Minibinder design against a DUF2314 domain-containing protein

The binder covers a surface made of exposed strands, their neighboring loops and adjoining helices on a DUF2314 domain-containing protein from Pirellulales. It is a 68-residue minibinder with two helices and three strands. The structures and binding effects described here are computed predictions, not experimental findings.

Target sequence: MKPTALLSCLAIAFSVTGCKSNPETLVVGGYDEAEMASATDRAISEVDAFISDLISERSEHYAVKAPIEDGGVTEHFWLTGVSFSNNRFTGTIDNEPGIVSNVTMGQQYSLGKTEISDWMFIRDGKMHGNYTMRPLLATMPEAEANMYRQMFATP

Starting binder sequence: MSRELRRLLRRIRRAYPYPISIWSDPLFGIVYIVLKPPKDDETYEKAKKLLEDFAREHEDEFKVRIVS

The two are predicted to dock like this:
Amino acid sequence: MKPTALLSCLAIAFSVTGCKSNPETLVVGGYDEAEMASATDRAISEVDAFISDLISERSEHYAVKAPIEDGGVTEHFWLTGVSFSNNRFTGTIDNEPGIVSNVTMGQQYSLGKTEISDWMFIRDGKMHGNYTMRPLLATMPEAEANMYRQMFATP
Amino acid sequence: MSRELRRLLRRIRRAYPYPISIWSDPLFGIVYIVLKPPKDDETYEKAKKLLEDFAREHEDEFKVRIVS
């Protein structure tokens, strides 16, 4: 198979399902908002370590998560092709907006390092960061959640 | 995200007066849509029903979970 059409969909280390054209959709009224806030705080507290790794280029698939607001909606996007300069991240919006209309897939976007909602990279086949996925795992069947937990480098 | 789901979400946004958060993770093929209702809100139940009906009509294309 030739899965090179979408780099983010390659998810080479983590998904044998490859890219889906129709992502799984959940209506969530019940993830623990305190746990989600804690996950974002964890990501921000470790952001300087992420930046150090990014600059050293010793890992793969660097991304930061940007919360983007449009009229009462907040949509979180992974930015890829990330660089860091002047205390700001710049990257490319790597997925199609669901509902916001003020950005498009492929658009460059910049934000301050404390404005991110998450970050990630892949090292030795394990995902580092992506802490905001963990509160969402509690909304899944346990077997599915455990599959994702095996991909993480840390609890 | 499919065109049909985006169209439904825009319909919900026009009718739903409370905040909406969306968490997309294309690495895992997952989109989380978070409707933050006040307790006992008819607008939340209406939005939930629209999403449930959509899931039924598109079950071969999407897995939609309603979480409370």

Each mutant is made from, and compared with, the parent sequence, meaning the best design up to that point. All edits are to binder residues.

1. Arg13Gly + Val31Leu yields a binder predicted to grip the target about as firmly as the parent sequence, which stays. In the first helix, Gly13 gives up arginine's hydrogen bonds to the backbone of target Asp70 and Gly71 and its packing against Val73 and Ile99. In the second strand, where valine only grazes the target, Leu31 pairs its backbone with target Thr25 and Val27 and rests on Leu26. The loss and gain may offset each other.

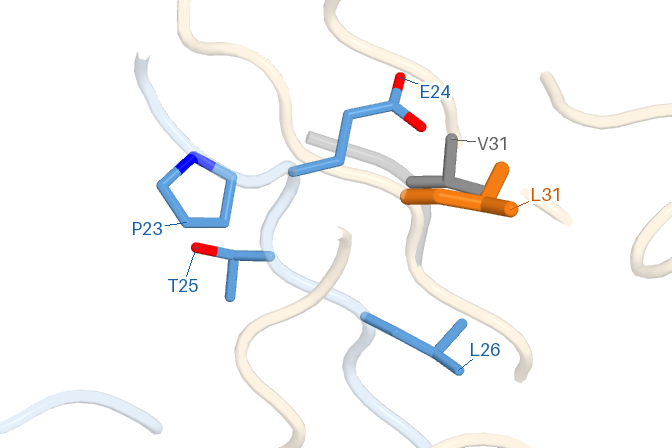
Val31Leu beside target Glu24, Thr25 and Leu26, with the old side chain gray, the new one orange and target residues blue. Each close-up shows one of several predicted models, with close polar atoms joined by dashes; the text counts only contacts that most of the models share.

2. The Asp25Glu mutant is judged against the parent sequence, and its predicted binding is better. This first-strand residue keeps its hydrogen bond to target Asn130 and adds a salt bridge to Lys65 and packing against Met133. The extra methylene probably brings the carboxylate within reach of the lysine. The edit is carried forward.

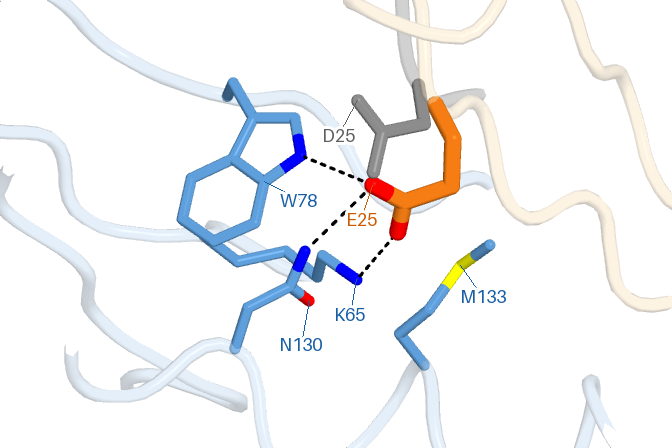
Asp25Glu with target Lys65, Trp78, Asn130 and Met133.

3. Glu25Lys reads as a large loss in predicted affinity and is dropped. Glu25 engages target Lys65, Asn130 and Met133, whereas the mutant cannot be placed reliably on the target, so its contacts are unknown. A plausible cause is that a positive charge facing target Lys65 turns attraction into repulsion.

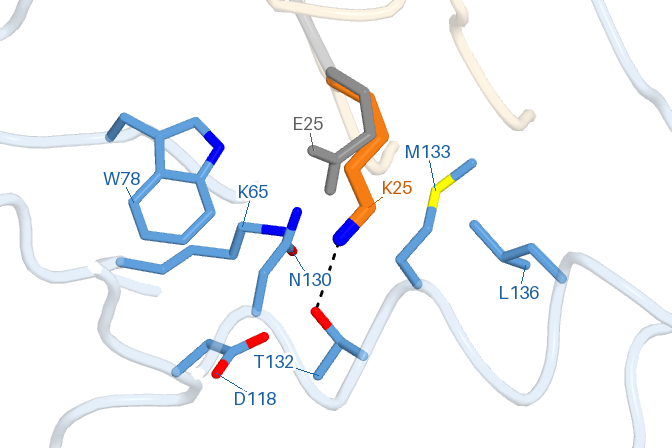
Glu25Lys with target Lys65, Trp78, Asn130 and Met133.

4. The Ile22Lys + Val64Ile mutant is expected to bind about as well as the parent sequence, which stays. Lys22 retains the backbone bonds to target Thr74 and His76 and the packing against Glu75 and Ile99, adding contact with Gly98 and a salt bridge to Glu75. Its long aliphatic stem may stand in for isoleucine. Binder position 64 rests on target Leu26 either way.

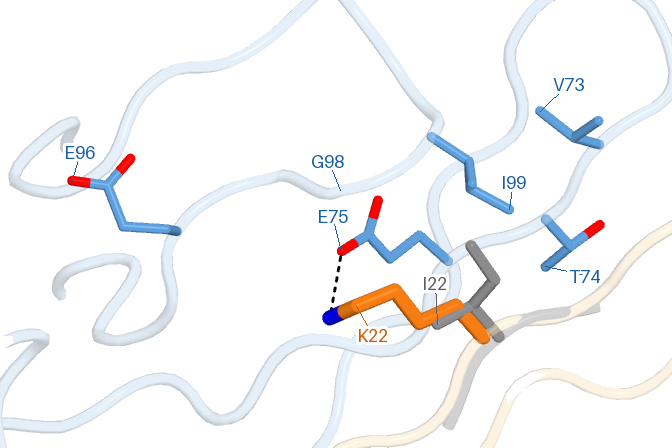
Ile22Lys with target Thr74, Glu75, Gly98 and Ile99.

5. There is reason to expect that Arg65Gly makes binding neither stronger nor weaker, and it is not kept. This third-strand position loses its salt bridge to target Glu144 and its backbone bond to Leu26, but still pairs with Val28. The arginine apparently contributes little overall, as is common for salt bridges that compete with water.

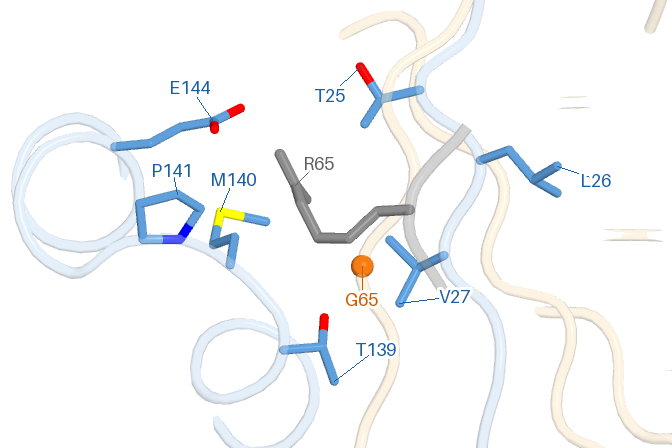
Arg65Gly with target Leu26, Val27 and Glu144.

6. Arg6His + Val31Ala yields a binder whose modelled grip about matches that of the parent sequence, so neither edit is kept. Arg6 lies against target Gly98, which His6 only brushes. Ala31 loses packing against target Glu24 and Leu26 but preserves the backbone bonds that valine now makes to Thr25 and Val27. This suggests that the backbone matters more here than the side chain.

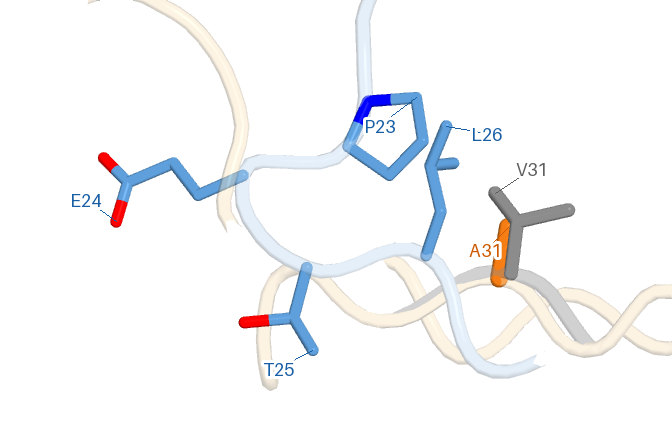
Val31Ala with target Glu24, Thr25 and Leu26.

7. Set against the parent sequence, Ser2Lys + Ile22Ala is predicted to bind worse and is dropped. Binder position 2 hardly reaches target Glu24 in either form. Ala22 still pairs with target Thr74 and His76 and touches Glu75 and Ile99, so its partners alone do not explain the loss. A methyl group may cover this patch less fully than isoleucine or lysine, though the edit is not tested alone.

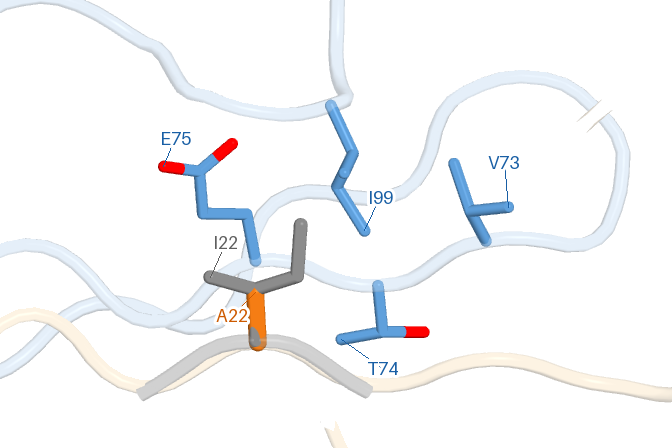
Ile22Ala with target Val73, Thr74, Glu75 and Ile99.

8. For Phe28Leu, the prediction is a loss in affinity, and the parent sequence stands. From a binder loop, Phe28 nestles among target Met127, Met133, Tyr148 and Met151. Leucine keeps target Met133 and Tyr148 and picks up Leu137, but loses Met127 and Met151. A broad aromatic ring probably fills this methionine-rich pocket better than a smaller branched chain.

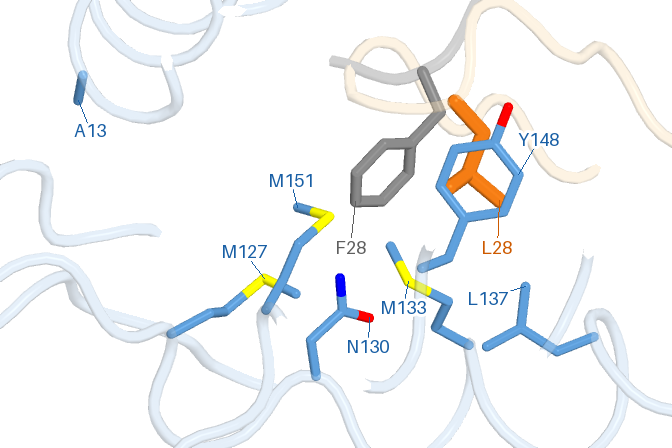
Phe28Leu with target Met127, Met133, Leu137, Tyr148 and Met151.

9. The Leu5Trp + Ile33Ser mutant is expected to bind far less avidly than the parent sequence and is dropped. In the first helix, Trp5 keeps leucine's contact with target Leu26 and extends to Val28. In the second strand, Ser33 keeps the backbone bond to target Val27 but loses the one to Gly29. A small polar residue may loosen the strand pairing, or the bulky tryptophan may crowd it; the two effects cannot be separated.

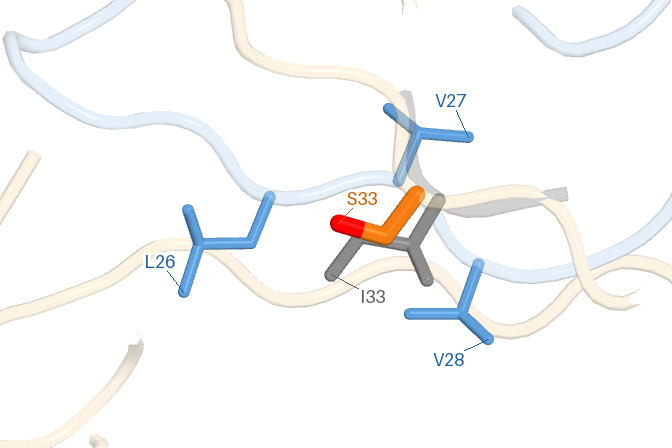
Ile33Ser with target Leu26, Val27 and Val28.

10. Tyr18Arg + Ile30Val can be expected to leave binding about unchanged, and is not kept. Binder loop position 18 only skims target Gly72 before and after. Binder position 30 trades contact with target Tyr148 for Thr25 and Met140, while binder Phe32's predecessor in the sequence list is not at issue here and Tyr32 gains contact with target Tyr31. The exchange appears to be roughly even.

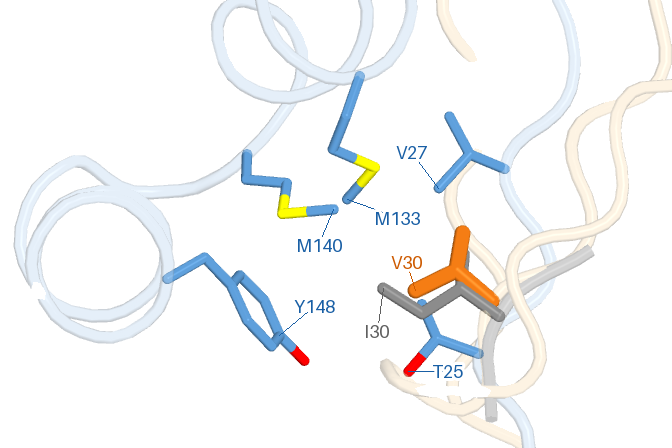
Ile30Val with target Thr25, Met140 and Tyr148.

11. Pro19Arg + Ile22Trp yields a binder predicted to grip far less firmly than the parent sequence, which stays. In the parent, Pro19 scarcely meets target Gly72, while Ile22 pairs with the target strand and lies against its Glu75 and Ile99. No dependable bound arrangement emerges for the mutant. Tryptophan may be too wide for a site that accepts flexible lysine, although losing proline could also unsettle the preceding loop.

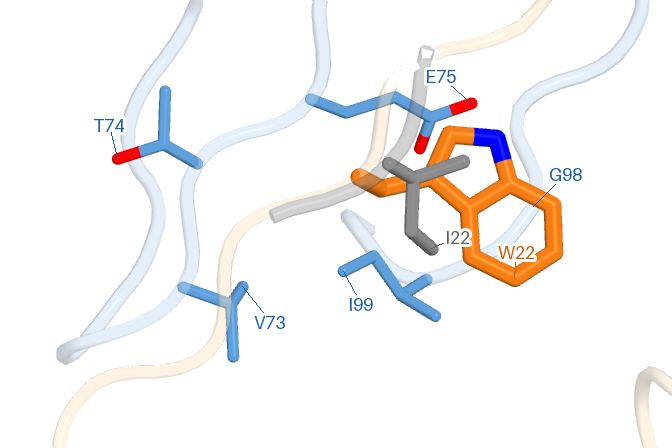
Ile22Trp with target Val73, Thr74, Glu75 and Ile99.

12. The Arg65Asn mutant is judged against the parent sequence, and its computed binding is better. Asn65 keeps the backbone bonds to target Leu26 and Val28 and adds packing against Val27. The salt bridge to target Glu144 passes to binder Lys63. Unlike glycine, asparagine thus preserves the pairing while gaining a contact, which may explain the benefit. The edit is carried forward.

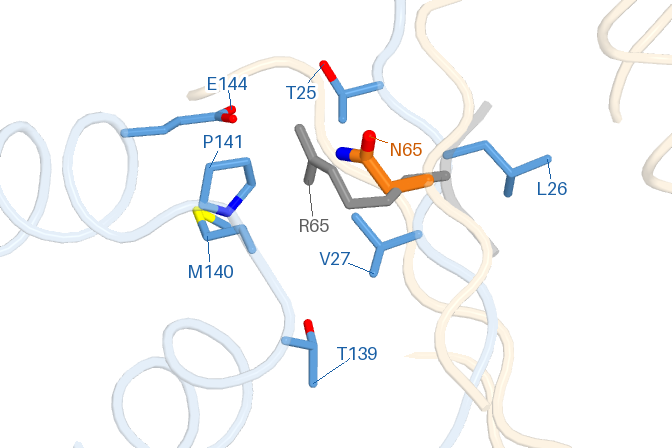
Arg65Asn with target Leu26, Val27 and Glu144.

13. Ser21Glu + Tyr32Phe reads as a gain in predicted affinity. Where serine makes only glancing contact, Glu21 hydrogen-bonds to target Tyr31 and lies against it. Phe32 keeps tyrosine's contacts with target Val27, Leu136 and Met140 and adds Met133, a nonpolar setting that plausibly suits a ring without a hydroxyl. Either edit could be responsible, and both are carried forward.

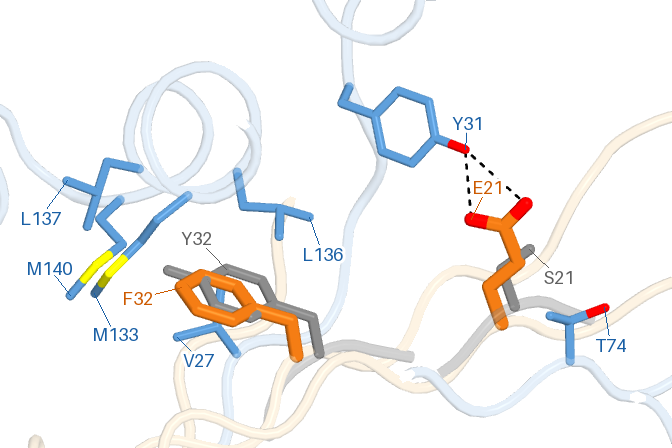
Ser21Glu + Tyr32Phe with target Val27, Tyr31, Met133, Leu136 and Met140.

14. The Arg14Lys mutant is expected to bind about as avidly as the parent sequence and is not kept. Neither side chain makes lasting contact with the target from this first-helix position, and the charge is conserved, which probably explains the lack of effect.

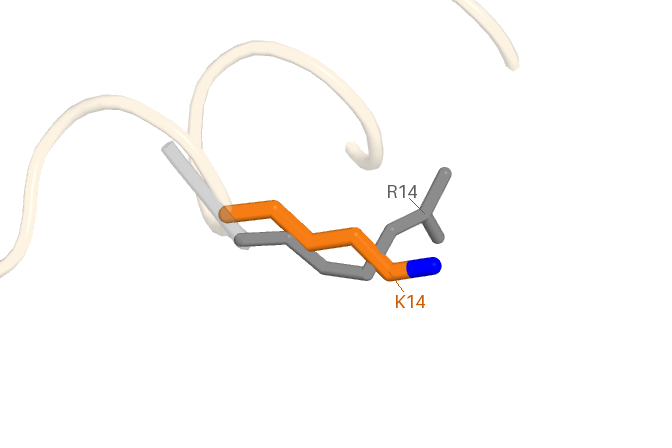
Arg14Lys, with no target residue near enough to be drawn.

15. There is reason to expect that Ile20Val + Lys63Arg neither strengthens nor weakens binding, so the parent sequence stands. Val20 keeps the backbone bonds to target Gly72 and Thr74. Arg63 keeps those to target Glu24 and Leu26, along with the salt bridge to Glu144. Both conservative replacements seem to do the same job as the originals.

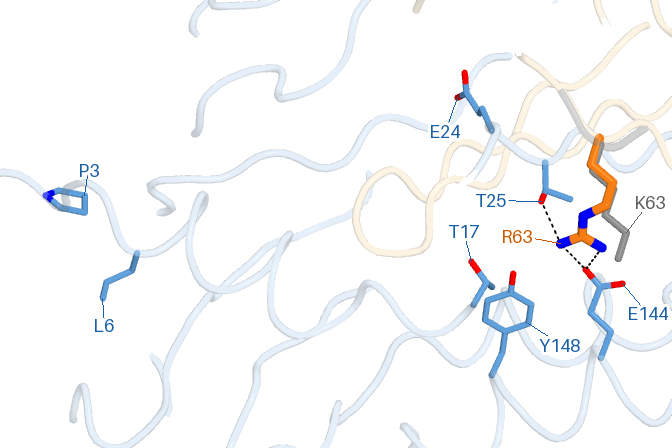
Lys63Arg with target Glu24, Thr25 and Glu144.

16. Trp23Thr + Glu25Leu yields a binder with a weaker predicted grip than the parent sequence, and is dropped. In the first strand, Thr23 hydrogen-bonds to target Lys65 and still touches His76 and Leu136, but loses tryptophan's reach to Tyr31, Met36 and Thr132. Leu25 still meets target Met133 but forfeits the salt bridge to Lys65 and the hydrogen bonds to Trp78 and Asn130. Both the lost ring and the lost carboxylate may contribute.

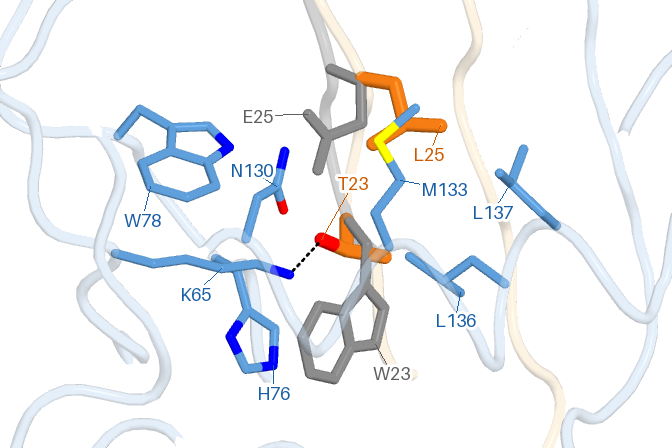
Trp23Thr + Glu25Leu with target Lys65, His76, Trp78, Asn130 and Met133.

17. Set against the parent sequence, Trp23Phe + Ile33Leu is predicted to bind better, and both edits are carried forward. Phe23 retains target Tyr31, Met36, His76 and Leu136 while releasing Lys65 and Thr132. Leu33 keeps the backbone bonds to target Val27 and Gly29 and the packing against Val28, but leaves Leu26. Nearby, binder Glu21 gains a hydrogen bond to target His76 and contact with Thr74. The edited residues gain no partners, so an easier fit is only a guess, and neither edit can be credited alone.

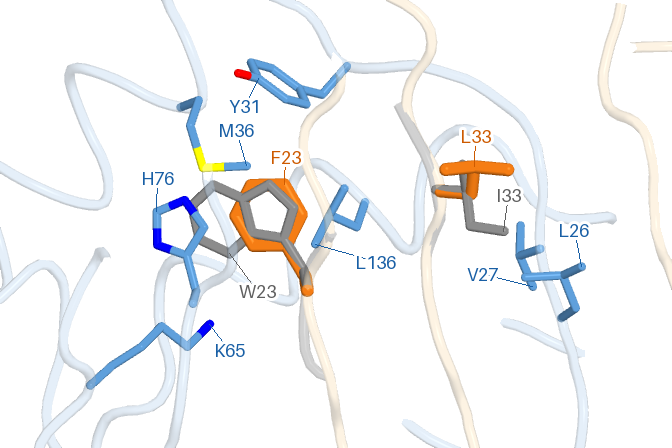
Trp23Phe + Ile33Leu with target Val27, Tyr31, Met36, His76 and Leu136.

18. For Glu21Tyr + Ser24Leu, the prediction is no real difference in affinity, and the parent sequence stays. Tyr21 keeps contact with target Thr74 but loses glutamate's hydrogen bonds and packing with Tyr31 and His76. Leu24 retains the backbone's bond to target Trp78, adds pairing with His76 and leans on Phe77 and Asn95. Gains at one position may cancel losses at the other.

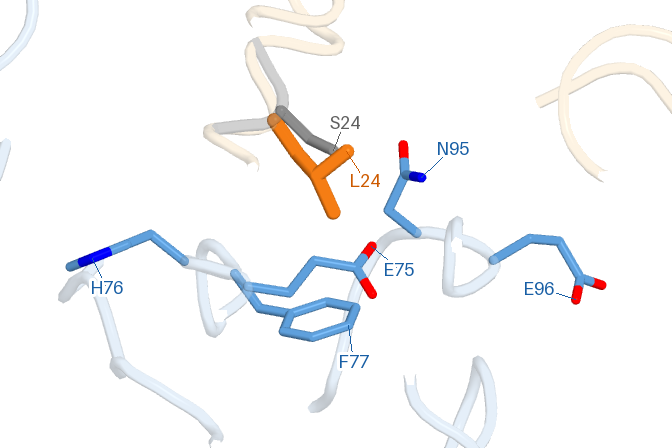
Ser24Leu with target His76, Phe77 and Asn95.

The best design overall is mutant 17, which differs from the start by Ser21Glu + Trp23Phe + Asp25Glu + Tyr32Phe + Ile33Leu + Arg65Asn. Its predicted binding is far better than the starting design's, and its interface is modelled with confidence.

Final binder sequence: MSRELRRLLRRIRRAYPYPIEIFSEPLFGIVFLVLKPPKDDETYEKAKKLLEDFAREHEDEFKVNIVS

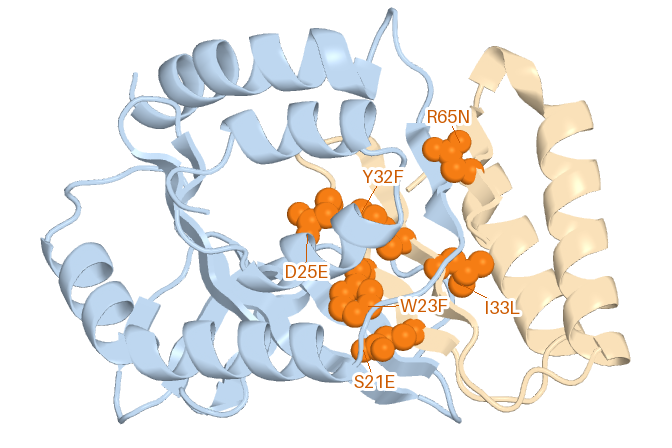
The whole final complex, with the target pale blue, the binder pale orange and the side chains that differ from the start as orange spheres.

The predictions favor a binder that pairs its backbone with two stretches of this target. Binder positions 20 and 22 run along target Gly72 to His76, while binder positions 29, 31, 33, 63, 65 and 67 engage target Glu24 to Gly29. Within that framework, they favor a medium-sized or long flexible side chain at binder position 22, an aliphatic one such as leucine at 33, and asparagine at 65.

Among the other binder side chains, the clearest preferences come from single edits: glutamate at 25 to reach target Lys65, and phenylalanine at 28 for the methionine-rich pocket. Paired edits also support phenylalanine at binder positions 23 and 32, against largely nonpolar surfaces, and glutamate at 21, beside target Tyr31 and His76. Binder positions 6, 13, 14, 18, 20, 30, 31, 63 and 64 appear tolerant of the replacements tried.

The predictions argue against lysine at binder position 25 and leucine at 28. With less certainty, because the edits come in pairs, they also disfavor very small or very bulky residues at 22, serine at 33 together with tryptophan at 5, and removing both the ring at 23 and the acid at 25.